# Designing a minibinder for a Roadblock/LAMTOR2 domain protein

The target is a Roadblock/LAMTOR2 domain-containing protein from Archangiaceae.

Target sequence: MEAVRNICRDLVEGLEGGLACAVIDLRTTQLIGVYNKVTGKSTLHEAVVAGFAEMFRGPSVTRVEQLVRMQRGIPENGDYAFQEIQIVSRNNLHFASVLSQGRAALMLITSRSTRLEEGWRGVREHIPRIEAVLSTAH

Starting binder: RLEFFEEDGNTTRFRFLFDPGDPRISIYLYYNPKTDRWLIQIRDEDDDDDDEFEIEFRADDDEDDPDSEVIQDLILVFKNYLKLIQ

All structures and binding effects here are computed estimates that only experiments could confirm.

## The binder's strands and their surroundings

What happens with the binder substitutions F14L/F53D, in its first and fourth strands?

Prediction: Computed binding goes down. F14 packs against target F82 and I85, and F53 against target R72, whereas the candidate has no reliable bound position. Losing either aromatic ring could be responsible.

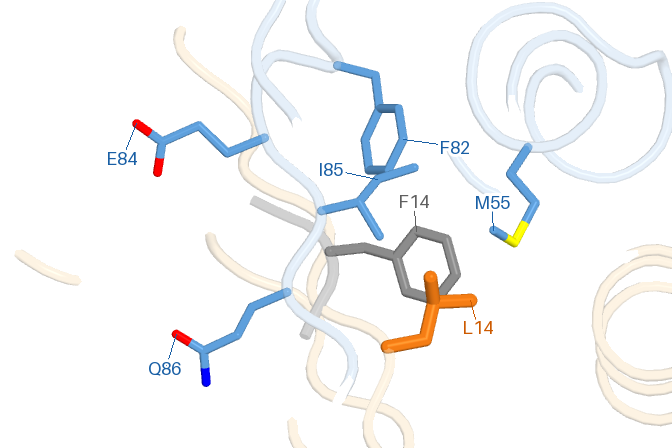
F14L overlaid on the earlier pose near target M55, F82 and I85, with the old side chain gray, the new one orange and target residues blue. These views use one predicted model apiece and draw its polar contacts as dashes; some don't hold up in repeat predictions, and the text doesn't count them.

How does P20I, toward the end of the first strand, compare?

Prediction: It scores below the starting design. P20 has no lasting target contact, and the isoleucine candidate cannot be placed with confidence, so contacts leave the drop unexplained.

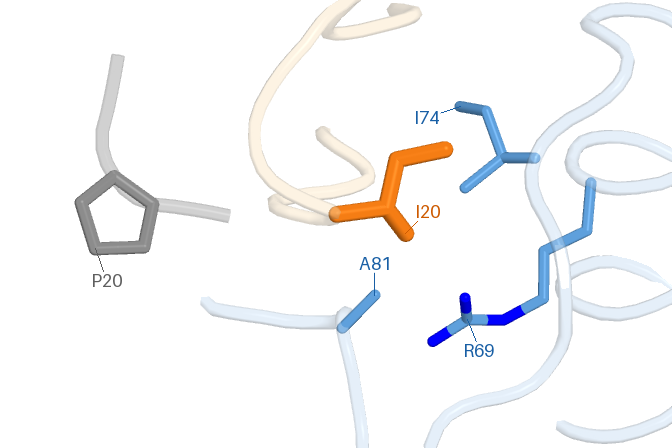
P20I overlaid on the earlier pose, with target R69, I74 and A81.

What about F16Y/L74A, in the first strand and the helix?

Prediction: The modelled interaction gets weaker. F16 rests on target E65, A81 and F82, and L74 on target V61 and V64. The new pose is uncertain; either the added hydroxyl or the shortened side chain may disturb nonpolar packing.

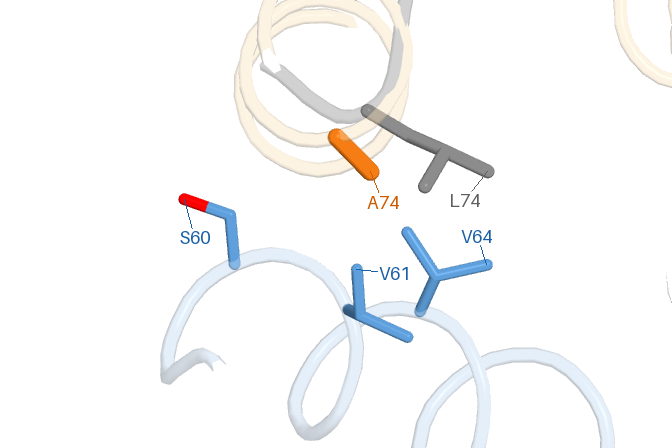
L74A beside target S60, V61 and V64.

Suppose the second-strand substitution I25L accompanies F53D?

Prediction: This candidate is a poorer predicted binder. I25 only grazes target V68 and R72, while F53 packs on the latter, and no dependable pose emerges after the change. F53D recurs here, but is never tested alone.

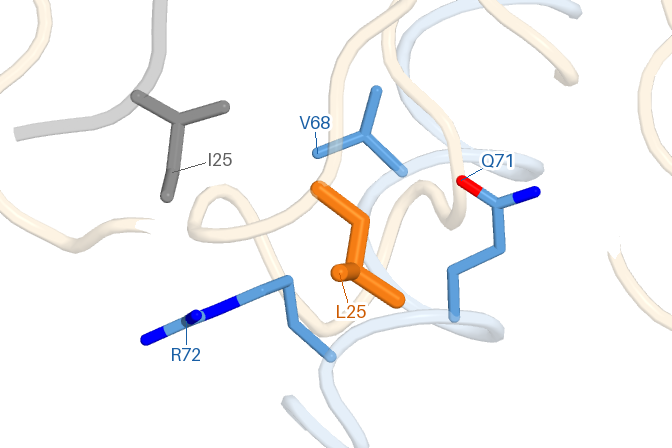
I25L overlaid on the earlier pose, with target V68, Q71 and R72.

What if F14Y/F18Y adds hydroxyls to the first strand?

Prediction: Computed binding goes down, and the starting design stays. F14 lies against target F82 and I85, and F18 against target V68, R69, I74 and A81. The candidate's placement is unclear, perhaps because these largely nonpolar surroundings accommodate hydroxyls poorly.

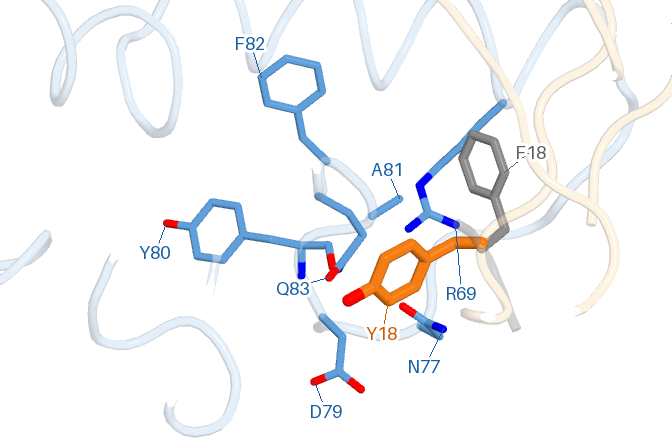
F18Y overlaid on the earlier pose, near target R69, A81 and F82.

## Along the target's edge strand

What does R13H/P23D do, in the first and second strands?

Prediction: It scores above the starting design and becomes the best design so far. R13 made backbone hydrogen bonds with target Q86; H13 instead pairs with and packs on target V88, suggesting that the strand slides two residues along. Binder F14, P20 and L74 gain packing on target M55, I74 and S60, respectively. Position 23 has no steady contact before or after, but neither substitution can be credited alone.

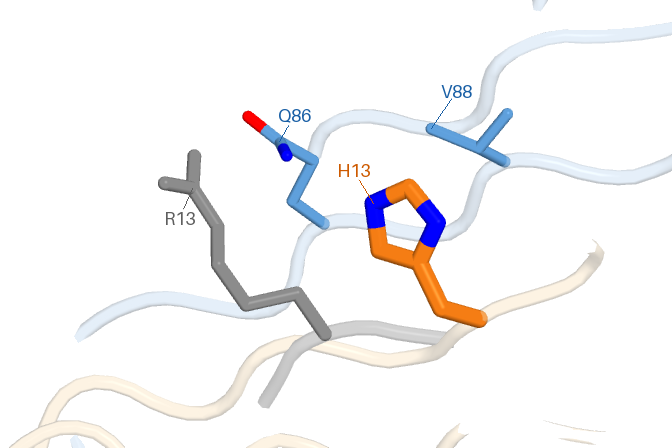
R13H with target Q86 and V88, the old binder overlaid on the new pose.

How does that design respond to F18L/D19K in the first strand?

Prediction: The modelled interaction gets much weaker. F18 spans target E65, V68, R69, I74, A81 and F82, while D19 pairs with the backbone of target A81. No convincing pose remains, possibly owing to the smaller side chain, the charge reversal or both.

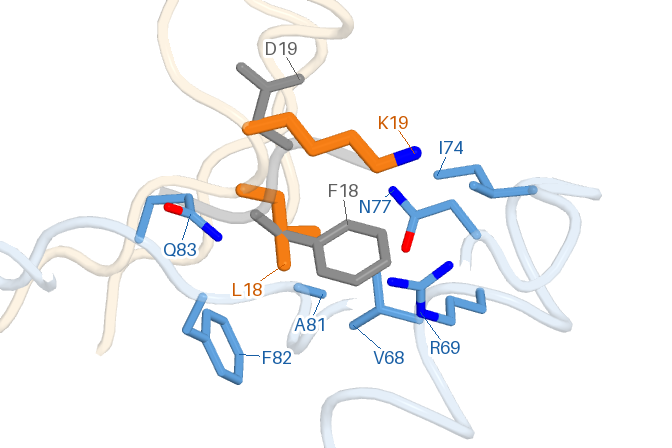
F18L/D19K near target V68, R69, I74, A81 and F82.

And if the pair is F18L/P20I?

Prediction: This is a better predicted binder, and both substitutions are kept. L18 retreats to target A81 and F82. Where P20 met only target I74, I20 also covers target V68, R69 and A81, taking over ground from the old phenylalanine. Binder D23 and E6 gain salt bridges to target R72 and R90, respectively, although binder I27 loses packing.

Both substitutions appeared in lower-scoring candidates earlier. Plausibly, the shifted strand brings position 20 within reach of this patch, and leucine leaves it room.

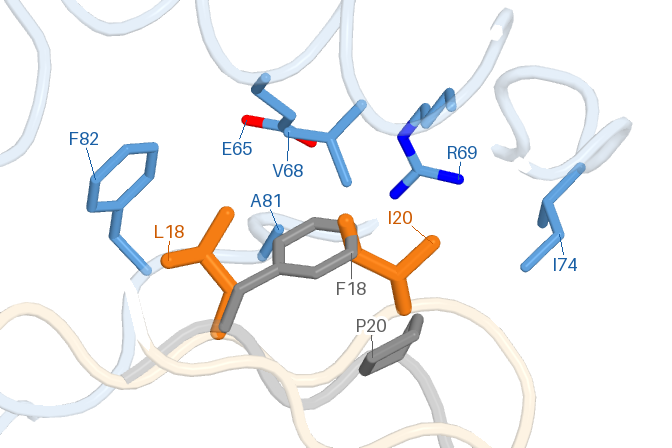
F18L/P20I with target V68, R69, I74, A81 and F82.

## The binder's helix

What follows from F78L, midway along the helix?

Prediction: Computed binding goes up, so L78 is carried forward. Both side chains pack on target M55, and binder L74 loses contact with target V61. Leucine may fit the methionine more comfortably, though the contacts do not show why.

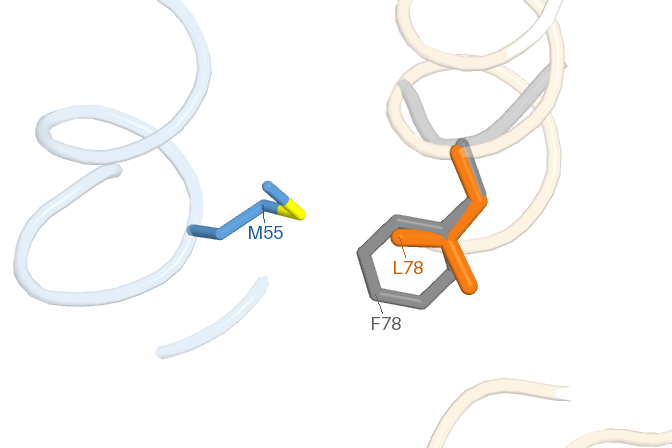
F78L beside target M55.

How does I85K fare at the helix's end?

Prediction: It scores below the best design so far. Like isoleucine, lysine packs on target H94, and it adds packing on target V48 and a hydrogen bond to the backbone of target K41. However, binder N10 loses its hydrogen bond to target R112, and binder F14 leaves target M55. New local contacts apparently fail to offset losses elsewhere.

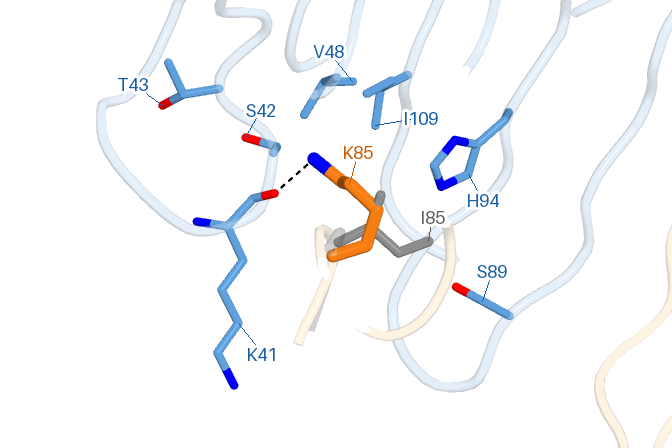
I85K among target K41, V48 and H94.

What about D67N/D73E, near the helix's beginning?

Prediction: The modelled interaction is about the same, and neither substitution is kept. Position 67 still packs on target L67, and position 73 still forms a salt bridge with target R63. Either acidic side chain seems able to reach that arginine.

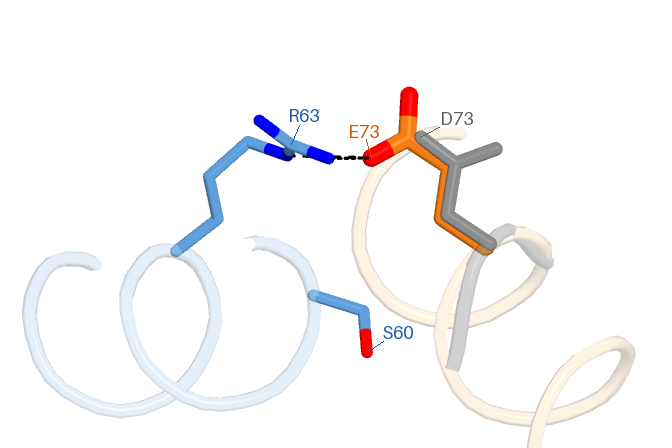
D73E with target S60 and R63.

## Across the binder's sheet

What is the effect of I27S in the second strand?

Prediction: The candidate is a far poorer predicted binder. I27 only brushes target V64 and V68, and serine makes no lasting contact. Binder D44 loses its salt bridge to target R72, and binder L84 its packing on target V48. These scattered losses suggest that isoleucine supports the binder's own fold.

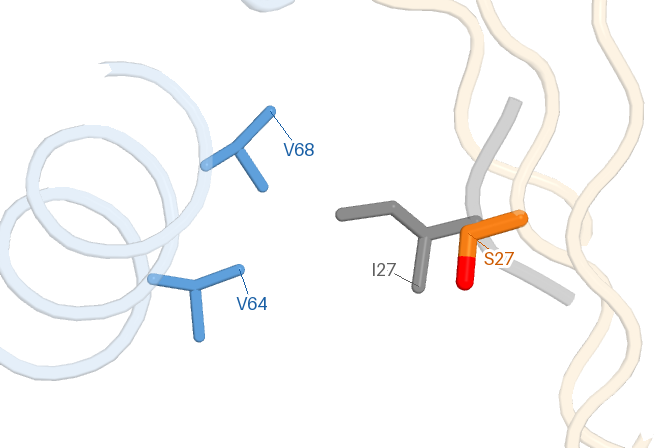
I27S near target V64 and V68.

Where does F53E, in the fourth strand, leave things?

Prediction: Computed binding is essentially unchanged, and F53 stays. Either residue only skims target Q71, so this position now seems peripheral enough to accept a charge.

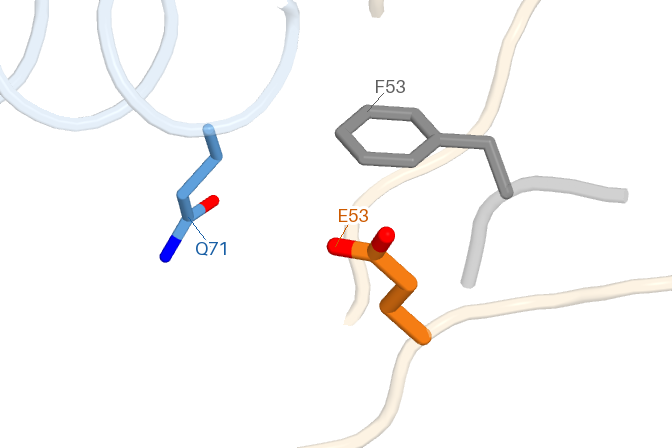
F53E with target Q71, the old binder overlaid on the new pose.

What happens with F16P, in the middle of the first strand?

Prediction: It scores far below the best design so far. F16 packs on target M55, F82 and I85; proline retains only target F82. Binder V77 and L78 also lose target E54 and M55, respectively. Proline is small and lacks a backbone NH, so it probably both empties the site and distorts the strand.

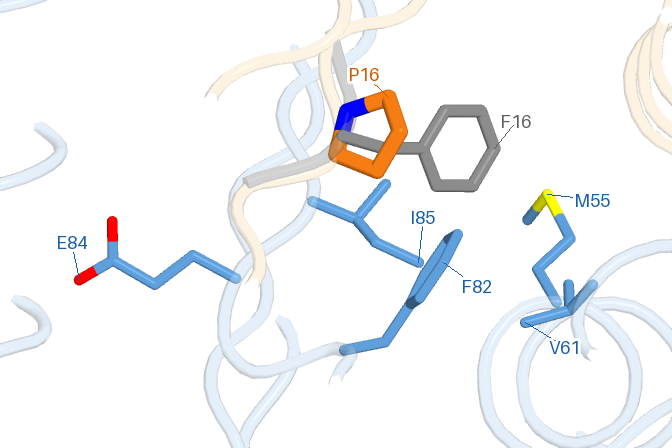
F16P among target M55, F82 and I85.

## Loops, helix and first strand

How does the loop substitution E7N do alongside D73E?

Prediction: It scores about level with the best design so far and is not adopted. Position 7 stays clear of the target, while E73 preserves the salt bridge to target R63.

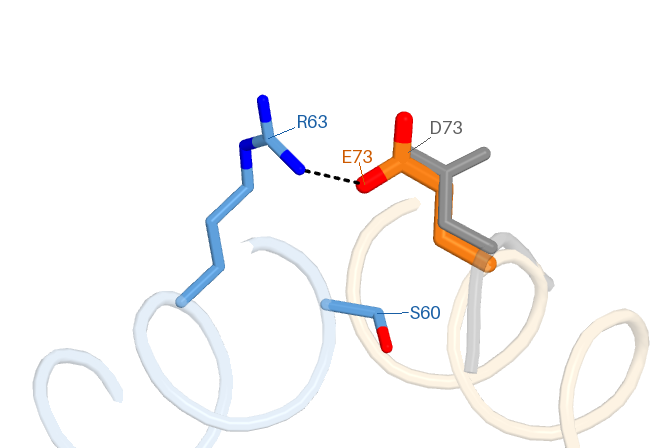
D73E beside target S60 and R63.

What if D73E is paired with E69L in the helix?

Prediction: Again the modelled interaction hardly changes, and neither is retained. Position 69 has no steady target contact as either residue, and the salt bridge to target R63 persists. Binder I71 gains packing on target L67 without evident benefit.

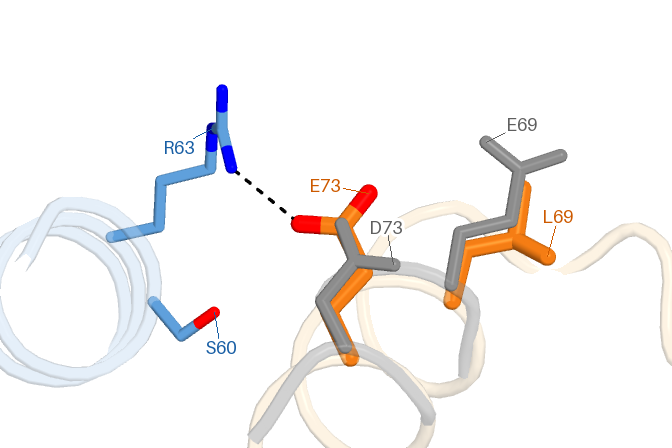
D73E/E69L near target S60 and R63.

What comes of G21L/L84S, in a loop and the helix?

Prediction: Computed binding goes down. L21 packs on target I74, which glycine scarcely reached. S84 gives up leucine's packing on target A47 and V48, while a backbone hydrogen bond forms with target H45. The lost nonpolar cover may matter, as may the loop's lost glycine flexibility.

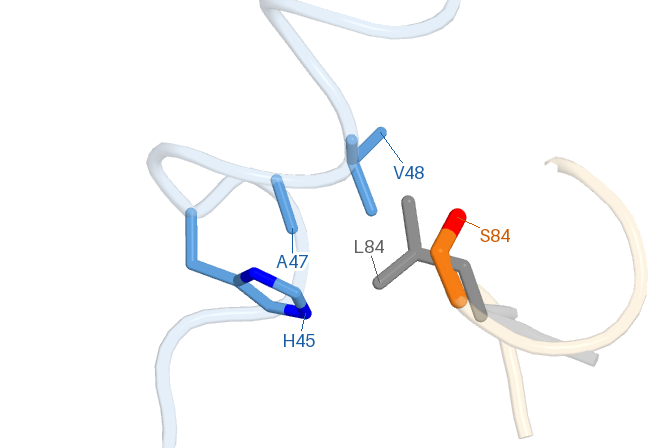
L84S with target H45, A47 and V48.

What does the first-strand substitution F14L do on its own?

Prediction: The modelled interaction gets much weaker. Leucine packs on target M55 and I87, just as phenylalanine does, but binder L78, Y81 and N10 lose contact with target M55, V48 and R112, respectively. The larger ring may hold the surrounding interface in place.

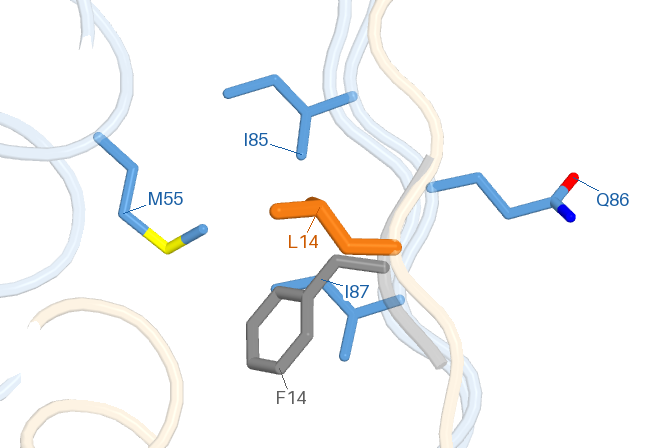
F14L with target M55, I85 and I87.

## The whole interface

The best design overall carries R13H/F18L/P20I/P23D/F78L. It is a far better predicted binder than the start, with a confidently modelled interface.

Final binder: RLEFFEEDGNTTHFRFLLDIGDDRISIYLYYNPKTDRWLIQIRDEDDDDDDEFEIEFRADDDEDDPDSEVIQDLILVLKNYLKLIQ

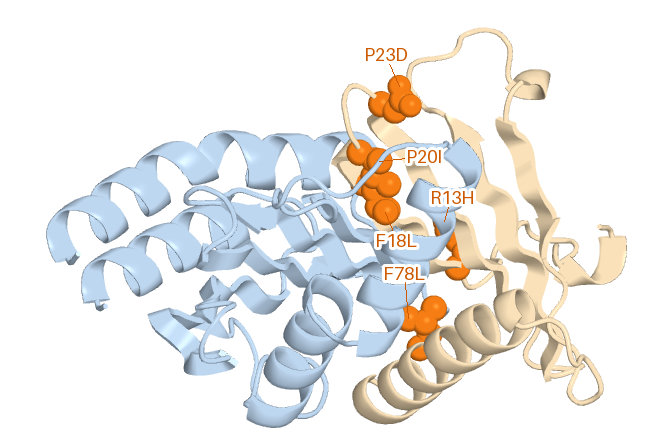
The final complex, with the target pale blue, the binder pale orange and side chains that differ from the start as orange spheres.

The predictions favor a binder strand, positions 13 to 19, whose backbone pairs with the target from V88 back to A81. Its side chains should be large and nonpolar: phenylalanine at 14 and 16 against target M55, I87, F82 and I85, then leucine at 18 together with isoleucine at 20 over target A81, V68 and I74.

On the binder's helix, they favor leucine at 78 against target M55, and nonpolar L84 and I85 by target V48 and H94. Binder Y81 packs broadly and hydrogen-bonds to target H94, though no candidate tests it. Acidic binder residues meet target arginines, with D23 and D44 at R72 and either aspartate or glutamate at 73 facing R63. Binder positions 7, 53, 67 and 69 appear tolerant.

The predictions argue against shrinking binder F14, placing proline at 16, making the supporting I27 polar or putting lysine at 85, even when the substitution brings new contacts.